# Designing a minibinder against a RelE/ParE family toxin

How can a small helical protein cover nonpolar side chains without stranding the charges around them? This site on a type II toxin-antitoxin system RelE/ParE family toxin from Alphaproteobacteria poses that problem, mixing hydrophobic residues with glutamate, aspartate and arginine. All structures and changes in binding here come from computation, not experiment.

Target sequence: MFRLRIAAAARADMDSIADFIRRDNPVRAESFIEEVARKIETIAERPMSFPLRTDLEGSFRSALHGSYLVIFGVRDEEVVIARVVHGARDIENLL

Starting 65-residue binder: MSKSRKRLLEIMERFVERQSDSENSEKAKKMLKKIKKAGDRISFEAFREGFFGFLYLISSSEEEN

Predicted starting complex, target first:
């Protein structure tokens, strides 16, 4: 069973996305939080089933949820959620 | 009432099970209990604040640079 850590940047990403969505659709902001938390749980269960990002420095993987990417790493039986980003962004500069 | 909140609370319980630090795990359990008690009667803003406070507790690693 992998341990789970969510980096400060990822927590801030999630909070900012939720706040942005809330401005126009509060119901969707709440479901977004549940959906990304569920994706994080799936990642923590089977992190190696998600593709490595060979275009990024380090051993980062990504998981797609709708138009968002969850960027994470795996080390020492721990999953670290690094960022949650809109899919069109250049994530190399965020890591 | 809110199915999204109920599902999220269940996920948060499982997040606690993935913690190795017993002190942070206990703090996270206490916060989760508070959120559960209030979860159907509070605004999204209050619930969101509780959720991200919970994530902070389960993710605190103050030992390493």
């Amino acid at each position: 069973m992998f341990r789970l850590r969510i980096a400060a940047a990822a927590r801030a990403d999630m909070d900012s996305i939720a706040d942005f969505i809330r401005r126009d659709n509060p119901v969707r902001a709440e479901s977004f939080i549940e959906e990304v938390a569920r994706k994080i749980e799936t990642i923590a269960e089977r992190p190696m089933s998600f593709p490595l990002r060979t275009d990024l420095e380090g051993s980062f993987r990504s998981a797609l949820h709708g138009s968002y990417l969850v960027i994470f790493g795996v080390r020492d039986e721990e999953v670290v959620i690094a960022r949650v980003v809109h899919g069109a962004r250049d994530i190399e500069n965020l890591l | 009432m809110s199915k999204s909140r109920k599902r999220l609370l269940e996920i948060m319980e499982r997040f606690v099970e993935r913690q190795s630090d017993s002190e942070n795990s206990e703090k996270a359990k206490k916060m989760l209990k508070k959120i559960k008690k209030a979860g159907d009667r509070i605004s999204f803003e209050a619930f969101r604040e509780g959720f991200f406070g919970f994530l902070y507790l389960i993710s605190s690693s103050e030992e390493e640079n």

Each candidate is made from and compared with the baseline, the best design so far. Toxin residues are marked "target"; all others are the binder's.

## 1. I11R, F15V, F52Y

I11 lies against target A37, R38 and E41, F15 against target L4 and E41, and F52 against target R11 and M14. What do I11R, F15V and F52Y do?

Prediction: The candidate ranks far worse, with no reliable placement on the toxin. Arginine near target R38 may contribute, but no edit is isolated.

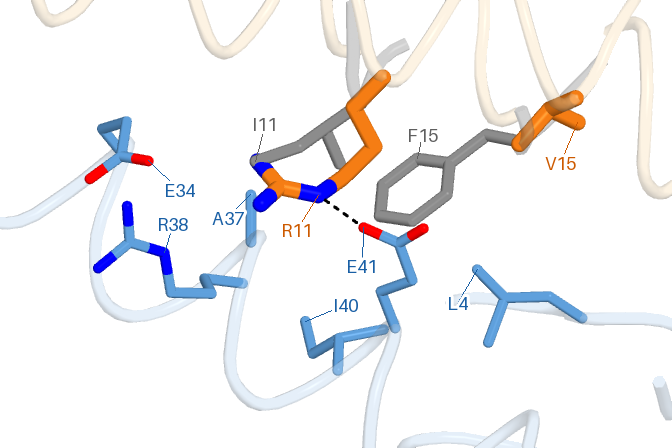
I11R and F15V near target L4, A37, R38 and E41, with old side chains gray, new ones orange and target residues blue. In every panel, a dashed line is a polar contact in that particular model; the text follows the consensus of the predictions, so the two can differ.

## 2. S4H, L8Y, L55R

S4 touches target E30 and E34, L8 target I33 and E34, and L55 target I6. How do S4H, L8Y and L55R fare?

Prediction: Binding is far less likely, by the model, and no dependable arrangement emerges. Larger, more polar replacements may suit the leucines' nonpolar partners poorly.

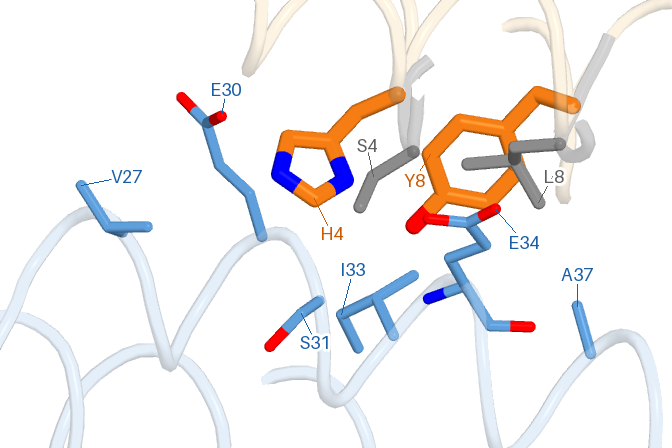
S4H and L8Y near target E30, I33 and E34.

## 3. R18S, L55Q

R18 meets target M1 and E45, while L55 meets target I6. What follows from R18S and L55Q?

Prediction: The modelled interaction gets much weaker. S18 keeps only target M1, and Q55 still touches target I6. Lost reach and a polar amide against isoleucine are plausible costs.

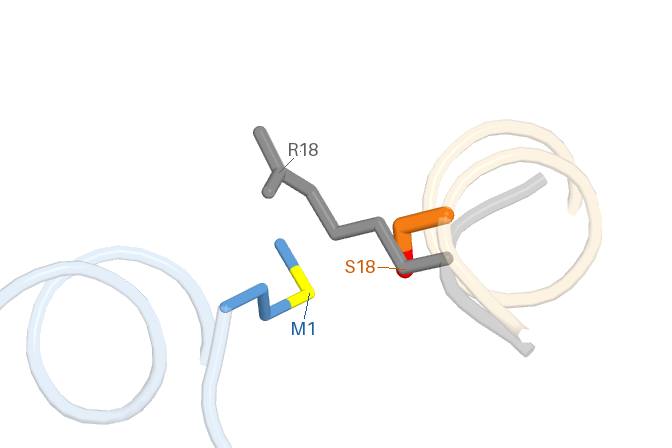
R18S beside target M1, with the old binder overlaid on the new pose.

## 4. E17K, R48L, F52L

E17 has no steady partner. In helix 3, R48 touches target I33 and forms salt bridges with target D15 and D19, while F52 contacts target R11 and M14. What about E17K, R48L and F52L?

Prediction: This candidate ranks better and becomes the baseline. K17 grazes target M1, L48 keeps target I33, and L52 meets target R11 and D15. E45 no longer sits near target D19, so reduced repulsion may help offset the lost bridges, though no single edit can be credited.

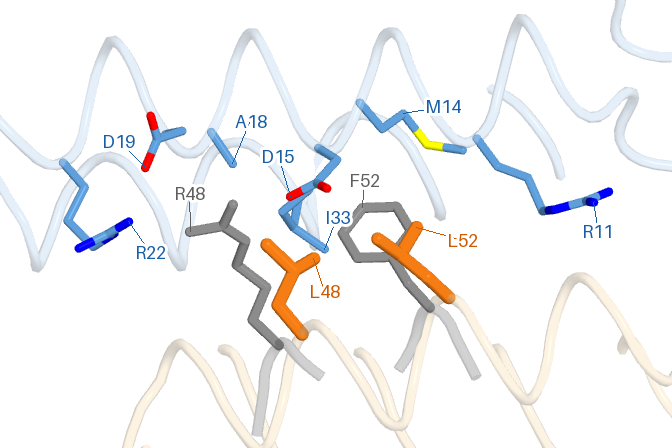
R48L and F52L near target R11, D15, D19 and I33.

## 5. R7N, F15L

R7 touches target E34, and F15 spans target L4, A37, I40 and E41. Where do R7N and F15L rank?

Prediction: About level, so the baseline stays. N7 hydrogen-bonds to target E34, perhaps compensating for L15 keeping only target E41.

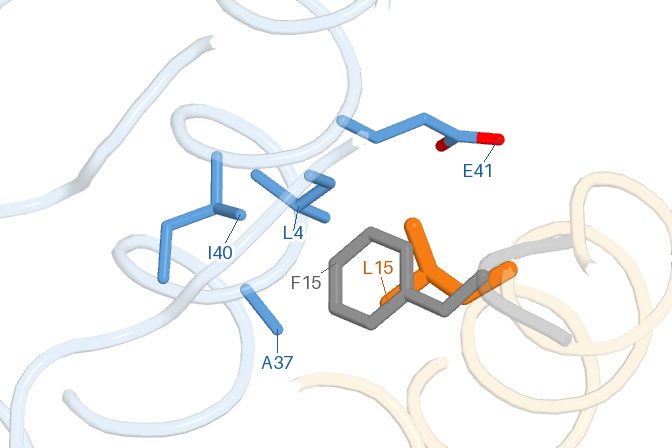
F15L among target L4, A37, I40 and E41.

## 6. R5K, F44I

R5 forms a salt bridge with target E30, and F44 nestles among target A18, R22, A29 and E30. What happens with R5K and F44I?

Prediction: The design ranks far worse. K5 has no lasting contact and I44 reaches only target E30, suggesting that matching charge or hydrophobicity cannot replace shape.

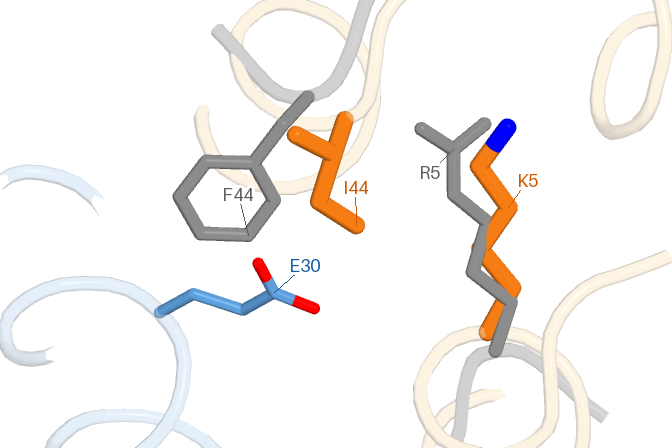
F44I and R5K near target E30, with the old binder overlaid on the new pose.

## 7. S4F, R18V, E45S

S4 touches target E30, and E45 pairs with target R22. R18 contacts target M1 and hydrogen-bonds to the backbone of target F2 and A44. How do S4F, R18V and E45S compare?

Prediction: The modelled interaction is much weaker. F4 adds target S31 and E34, but V18 keeps only target M1 and S45 loses the salt bridge. The missing polar links probably outweigh the added packing.

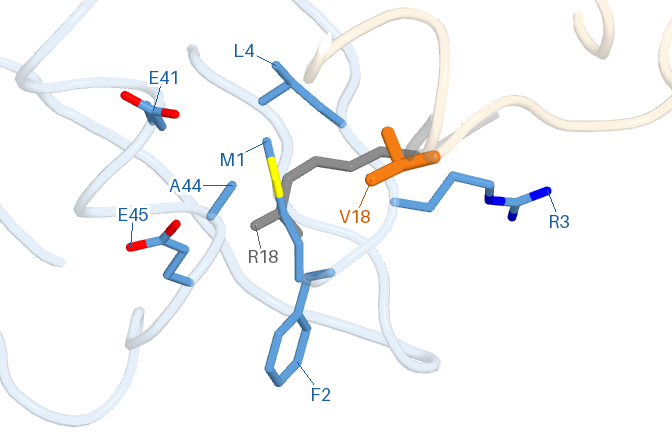
R18V near target M1, F2 and A44.

## 8. E45D, F51L

E45 rests against target R22 in a salt bridge, and F51 touches target I33. What comes of E45D and F51L?

Prediction: The candidate ranks worse. D45 keeps the bridge without the packing, and L51 scarcely reaches target I33. Both side chains may be too short.

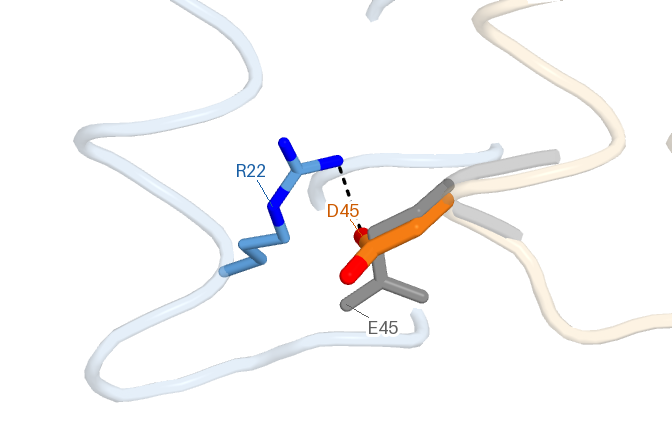
E45D beside target R22.

## 9. L8K, Q19K

L8 contacts target E34, while loop residue Q19 hydrogen-bonds to the backbone of target L4. What do L8K and Q19K bring?

Prediction: By the model, binding is far less likely. K8 pairs with target E30 and K19 with target E41, but the binder shifts, and S2, S4 and R5 lose contacts with target E30. The new salt bridges seem to compete with the existing arrangement.

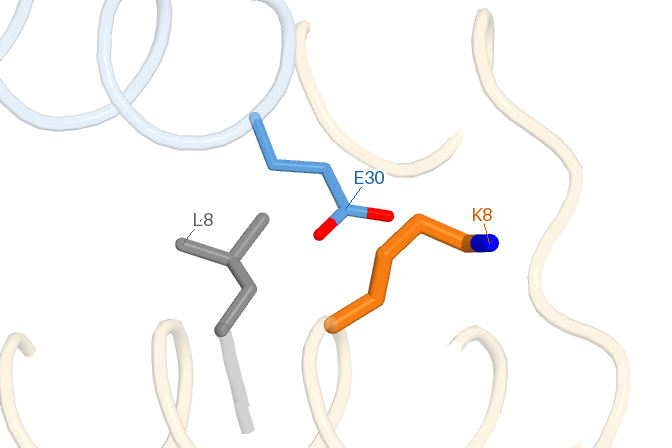
L8K near target E30, with the old binder overlaid on the new pose.

## 10. R5N, I11Y

R5 pairs with target E30, and I11 covers target A37, R38 and E41. How do R5N and I11Y rank?

Prediction: Worse than the baseline. Neutral N5 only brushes target E30. Y11 keeps the same neighbours, but R14 loses its bridge to target E41. Losing these charge pairs is a likely cost.

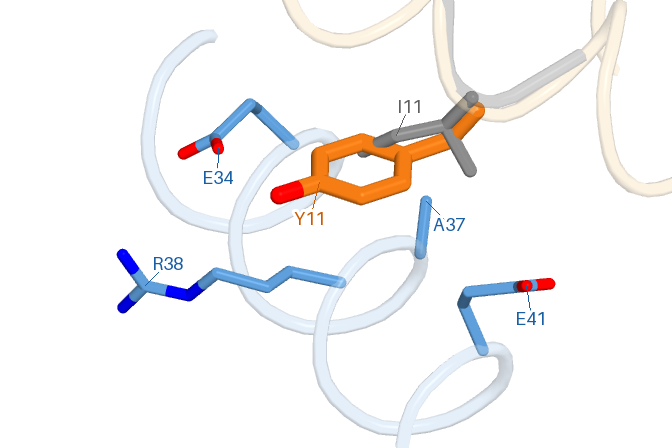
I11Y beside target A37, R38 and E41.

## 11. R14K, F51E, S59Q

R14 bridges to target E41, and F51 touches target I33. S59 lies against target R5 and I6, hydrogen-bonding to the latter's backbone. What results from R14K, F51E and S59Q?

Prediction: The candidate ranks far worse and cannot be placed with confidence. Charge beside target I33 or crowding at binder position 59 could be responsible.

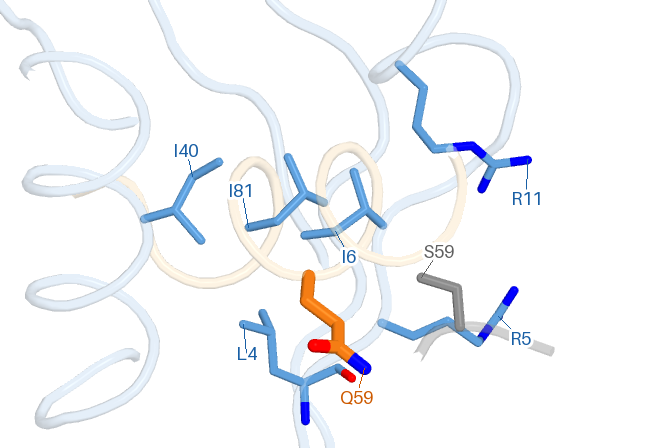
S59Q near target R5 and I6, with the candidate overlaid on the baseline's pose.

## 12. S4H, L52Y

S4 meets target E30, and L52 meets target R11 and D15. What is the effect of S4H and L52Y?

Prediction: The modelled interaction is essentially unchanged, and the baseline stays. H4 hydrogen-bonds to target E34, while Y52 trades target R11 for target M14 and bonds to the backbone of target D15. These hydrogen bonds may merely replace bonds to water.

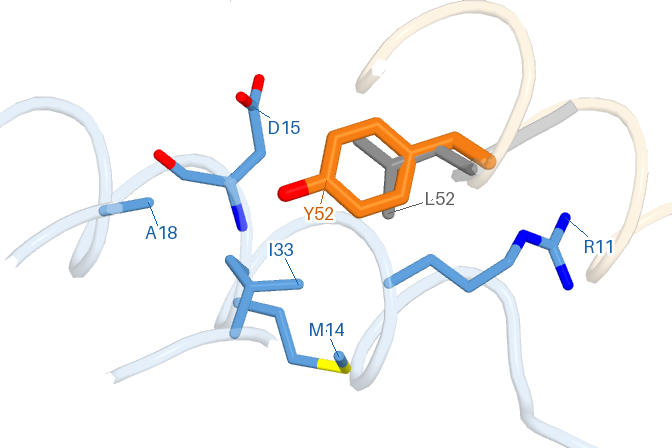
L52Y near target R11, M14 and D15.

## 13. F44Y, F51V

F44 sits among target A18, R22, A29 and E30, with F51 against target I33. How do F44Y and F51V fare?

Prediction: They rank far worse. Y44 now lies against target P26, V27 and E30, and V51 hardly reaches target I33. The hydroxyl may displace the ring, while valine may be too small.

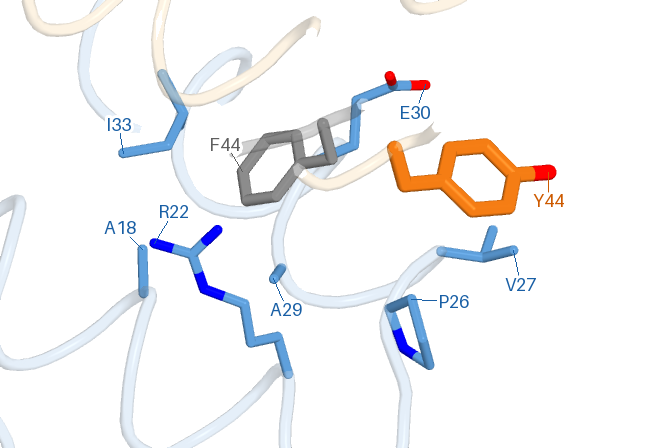
F44Y near target A18, R22, P26, V27 and E30.

## 14. L52I, Y56K, E63A

L52 touches target R11 and D15, Y56 touches target R11, and loop residue E63 pairs with target R5. What about L52I, Y56K and E63A?

Prediction: Binding is about as likely, by the model, so the baseline remains. I52 and K56 keep the same partners, A63 loses its bridge, and L48 gains target D15 and A18. That bridge may be dispensable or compensated.

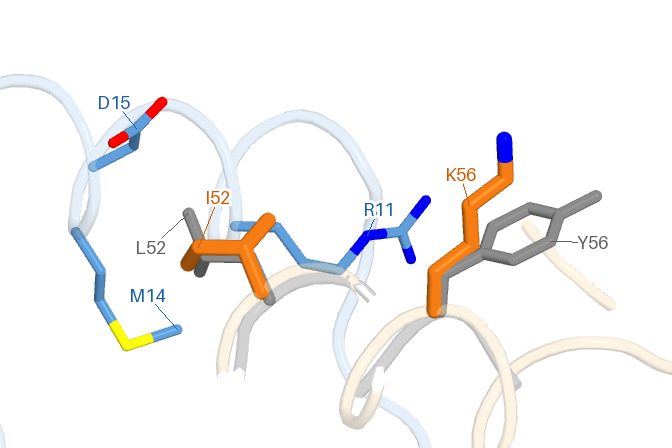
L52I and Y56K near target R11, M14 and D15.

## 15. L8F, R14H

L8 rests against target E34, and R14 pairs with target E41. What follows from L8F and R14H?

Prediction: The design ranks far worse, without a trustworthy bound structure. A ring may crowd binder position 8, and mostly neutral histidine probably cannot sustain the salt bridge.

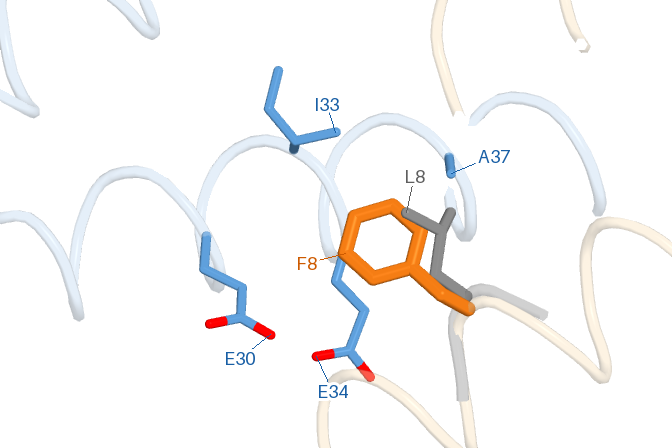
L8F near target E30, I33, E34 and A37.

## 16. L8I, G39A

L8 touches target E34, while G39 in helix 2 has no steady target partner. What happens with L8I and G39A?

Prediction: The modelled interaction gets stronger, and both edits enter the baseline. I8 contacts target I33 and E34, S4 gains a hydrogen bond to target E34, and F44 regains target I33. Isoleucine may fit more snugly, and A39, still off the interface, may stabilize its helix; their contributions cannot be separated.

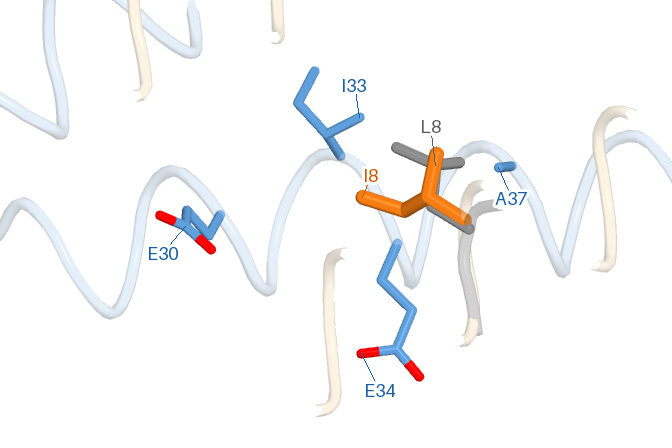
L8I near target E30, I33, E34 and A37.

## 17. R5E, S59T

R5 bridges to target E30, and S59 hydrogen-bonds with target R5 and I6. How do R5E and S59T compare?

Prediction: The candidate ranks far worse. E5 faces target E30, probably repelling it. T59 keeps its bond to target I6 but exchanges target R5 for target A7, and E45 loses its bridge to target R22.

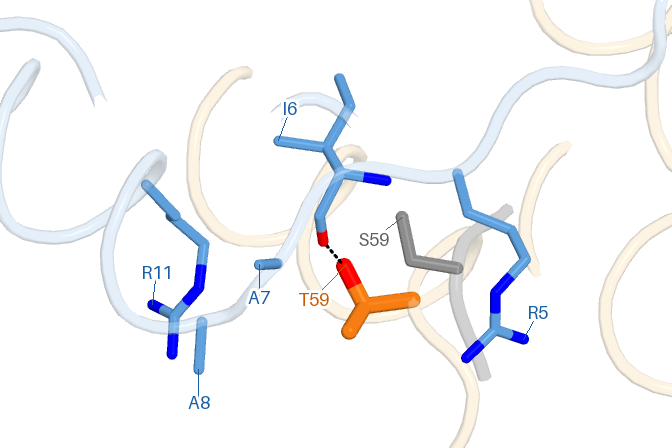
S59T beside target R5, I6 and A7.

## 18. S2P, I11A, L48E

S2 hydrogen-bonds to target E30, I11 covers target A37, R38 and E41, and L48 touches target I33. What do S2P, I11A and L48E do?

Prediction: The modelled interaction weakens greatly. P2 loses the hydrogen bond, and A11 keeps only target A37. E48 pairs with target R22 but approaches target D15 and D19, so repulsion likely compounds the lost contacts.

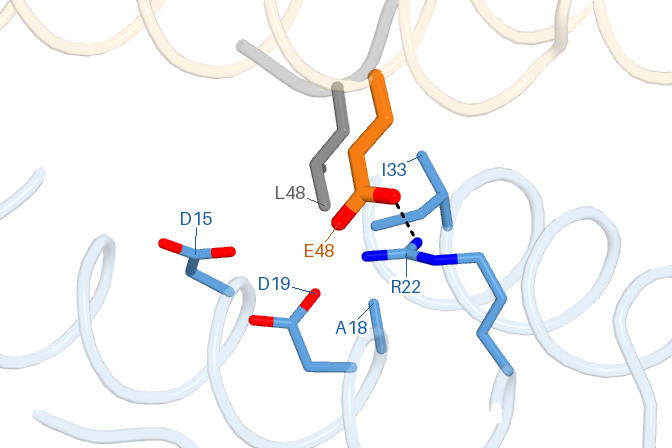
L48E among target D15, D19, R22 and I33.

## 19. Q19W, L52R, I58M

Q19 bonds to the backbone of target L4, which I58 grazes, and L52 touches target R11 and D15. Where do Q19W, L52R and I58M rank?

Prediction: Far worse. W19 loses the hydrogen bond, and M58 only brushes target L4 and I6. R52 bridges to target D15 and D19 but nears target R22. The lost bond and like charges may outweigh those bridges.

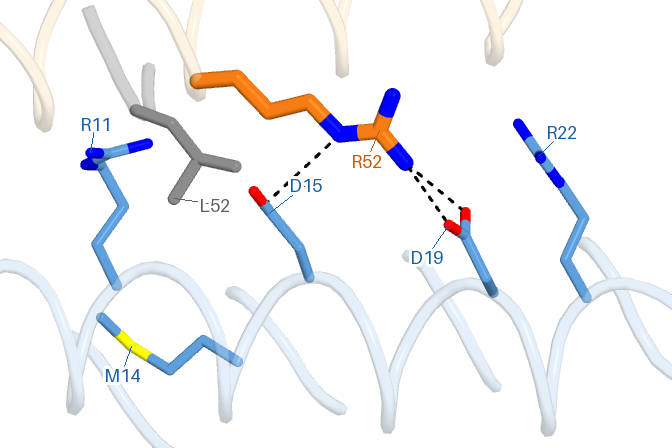
L52R near target R11, D15, D19 and R22.

## What the target wants

The best design is candidate 16, which carries L8I, E17K, G39A, R48L and F52L. It ranks far better than the start, with a confidently predicted interface.

Final sequence: MSKSRKRILEIMERFVKRQSDSENSEKAKKMLKKIKKAADRISFEAFLEGFLGFLYLISSSEEEN

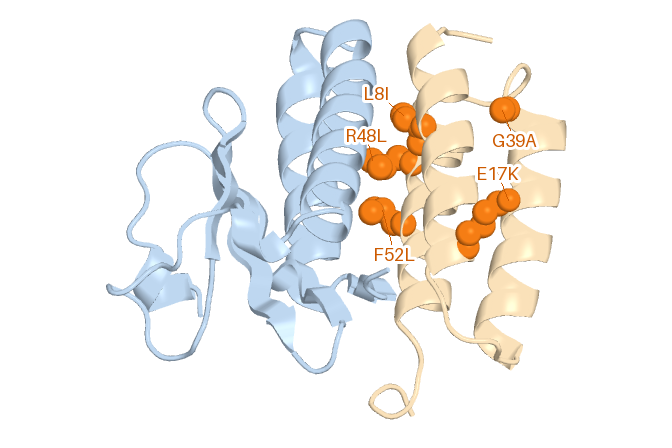
The final complex, with the target pale blue, the binder pale orange and side chains that differ from the start as orange spheres.

Because edits came in groups, preferences at single positions are inferences. Along helix 1, the predictions favor isoleucines at 8 and 11 and phenylalanine or leucine at 15, flanked by R5 and R14 pairing with target E30 and E41. They also favor R18 and Q19, which hydrogen-bond to target backbone.

Along helix 3, they favor F44, L48 and F51 around target I33, E45 reaching target R22, and L55 and a small S59 beside target I6. Binder position 52 accepts leucine, isoleucine or tyrosine. The predictions disfavor shortening the side chains at 18 and 51, placing rings at 8, setting acids beside target acids, and trading nonpolar packing for new salt bridges.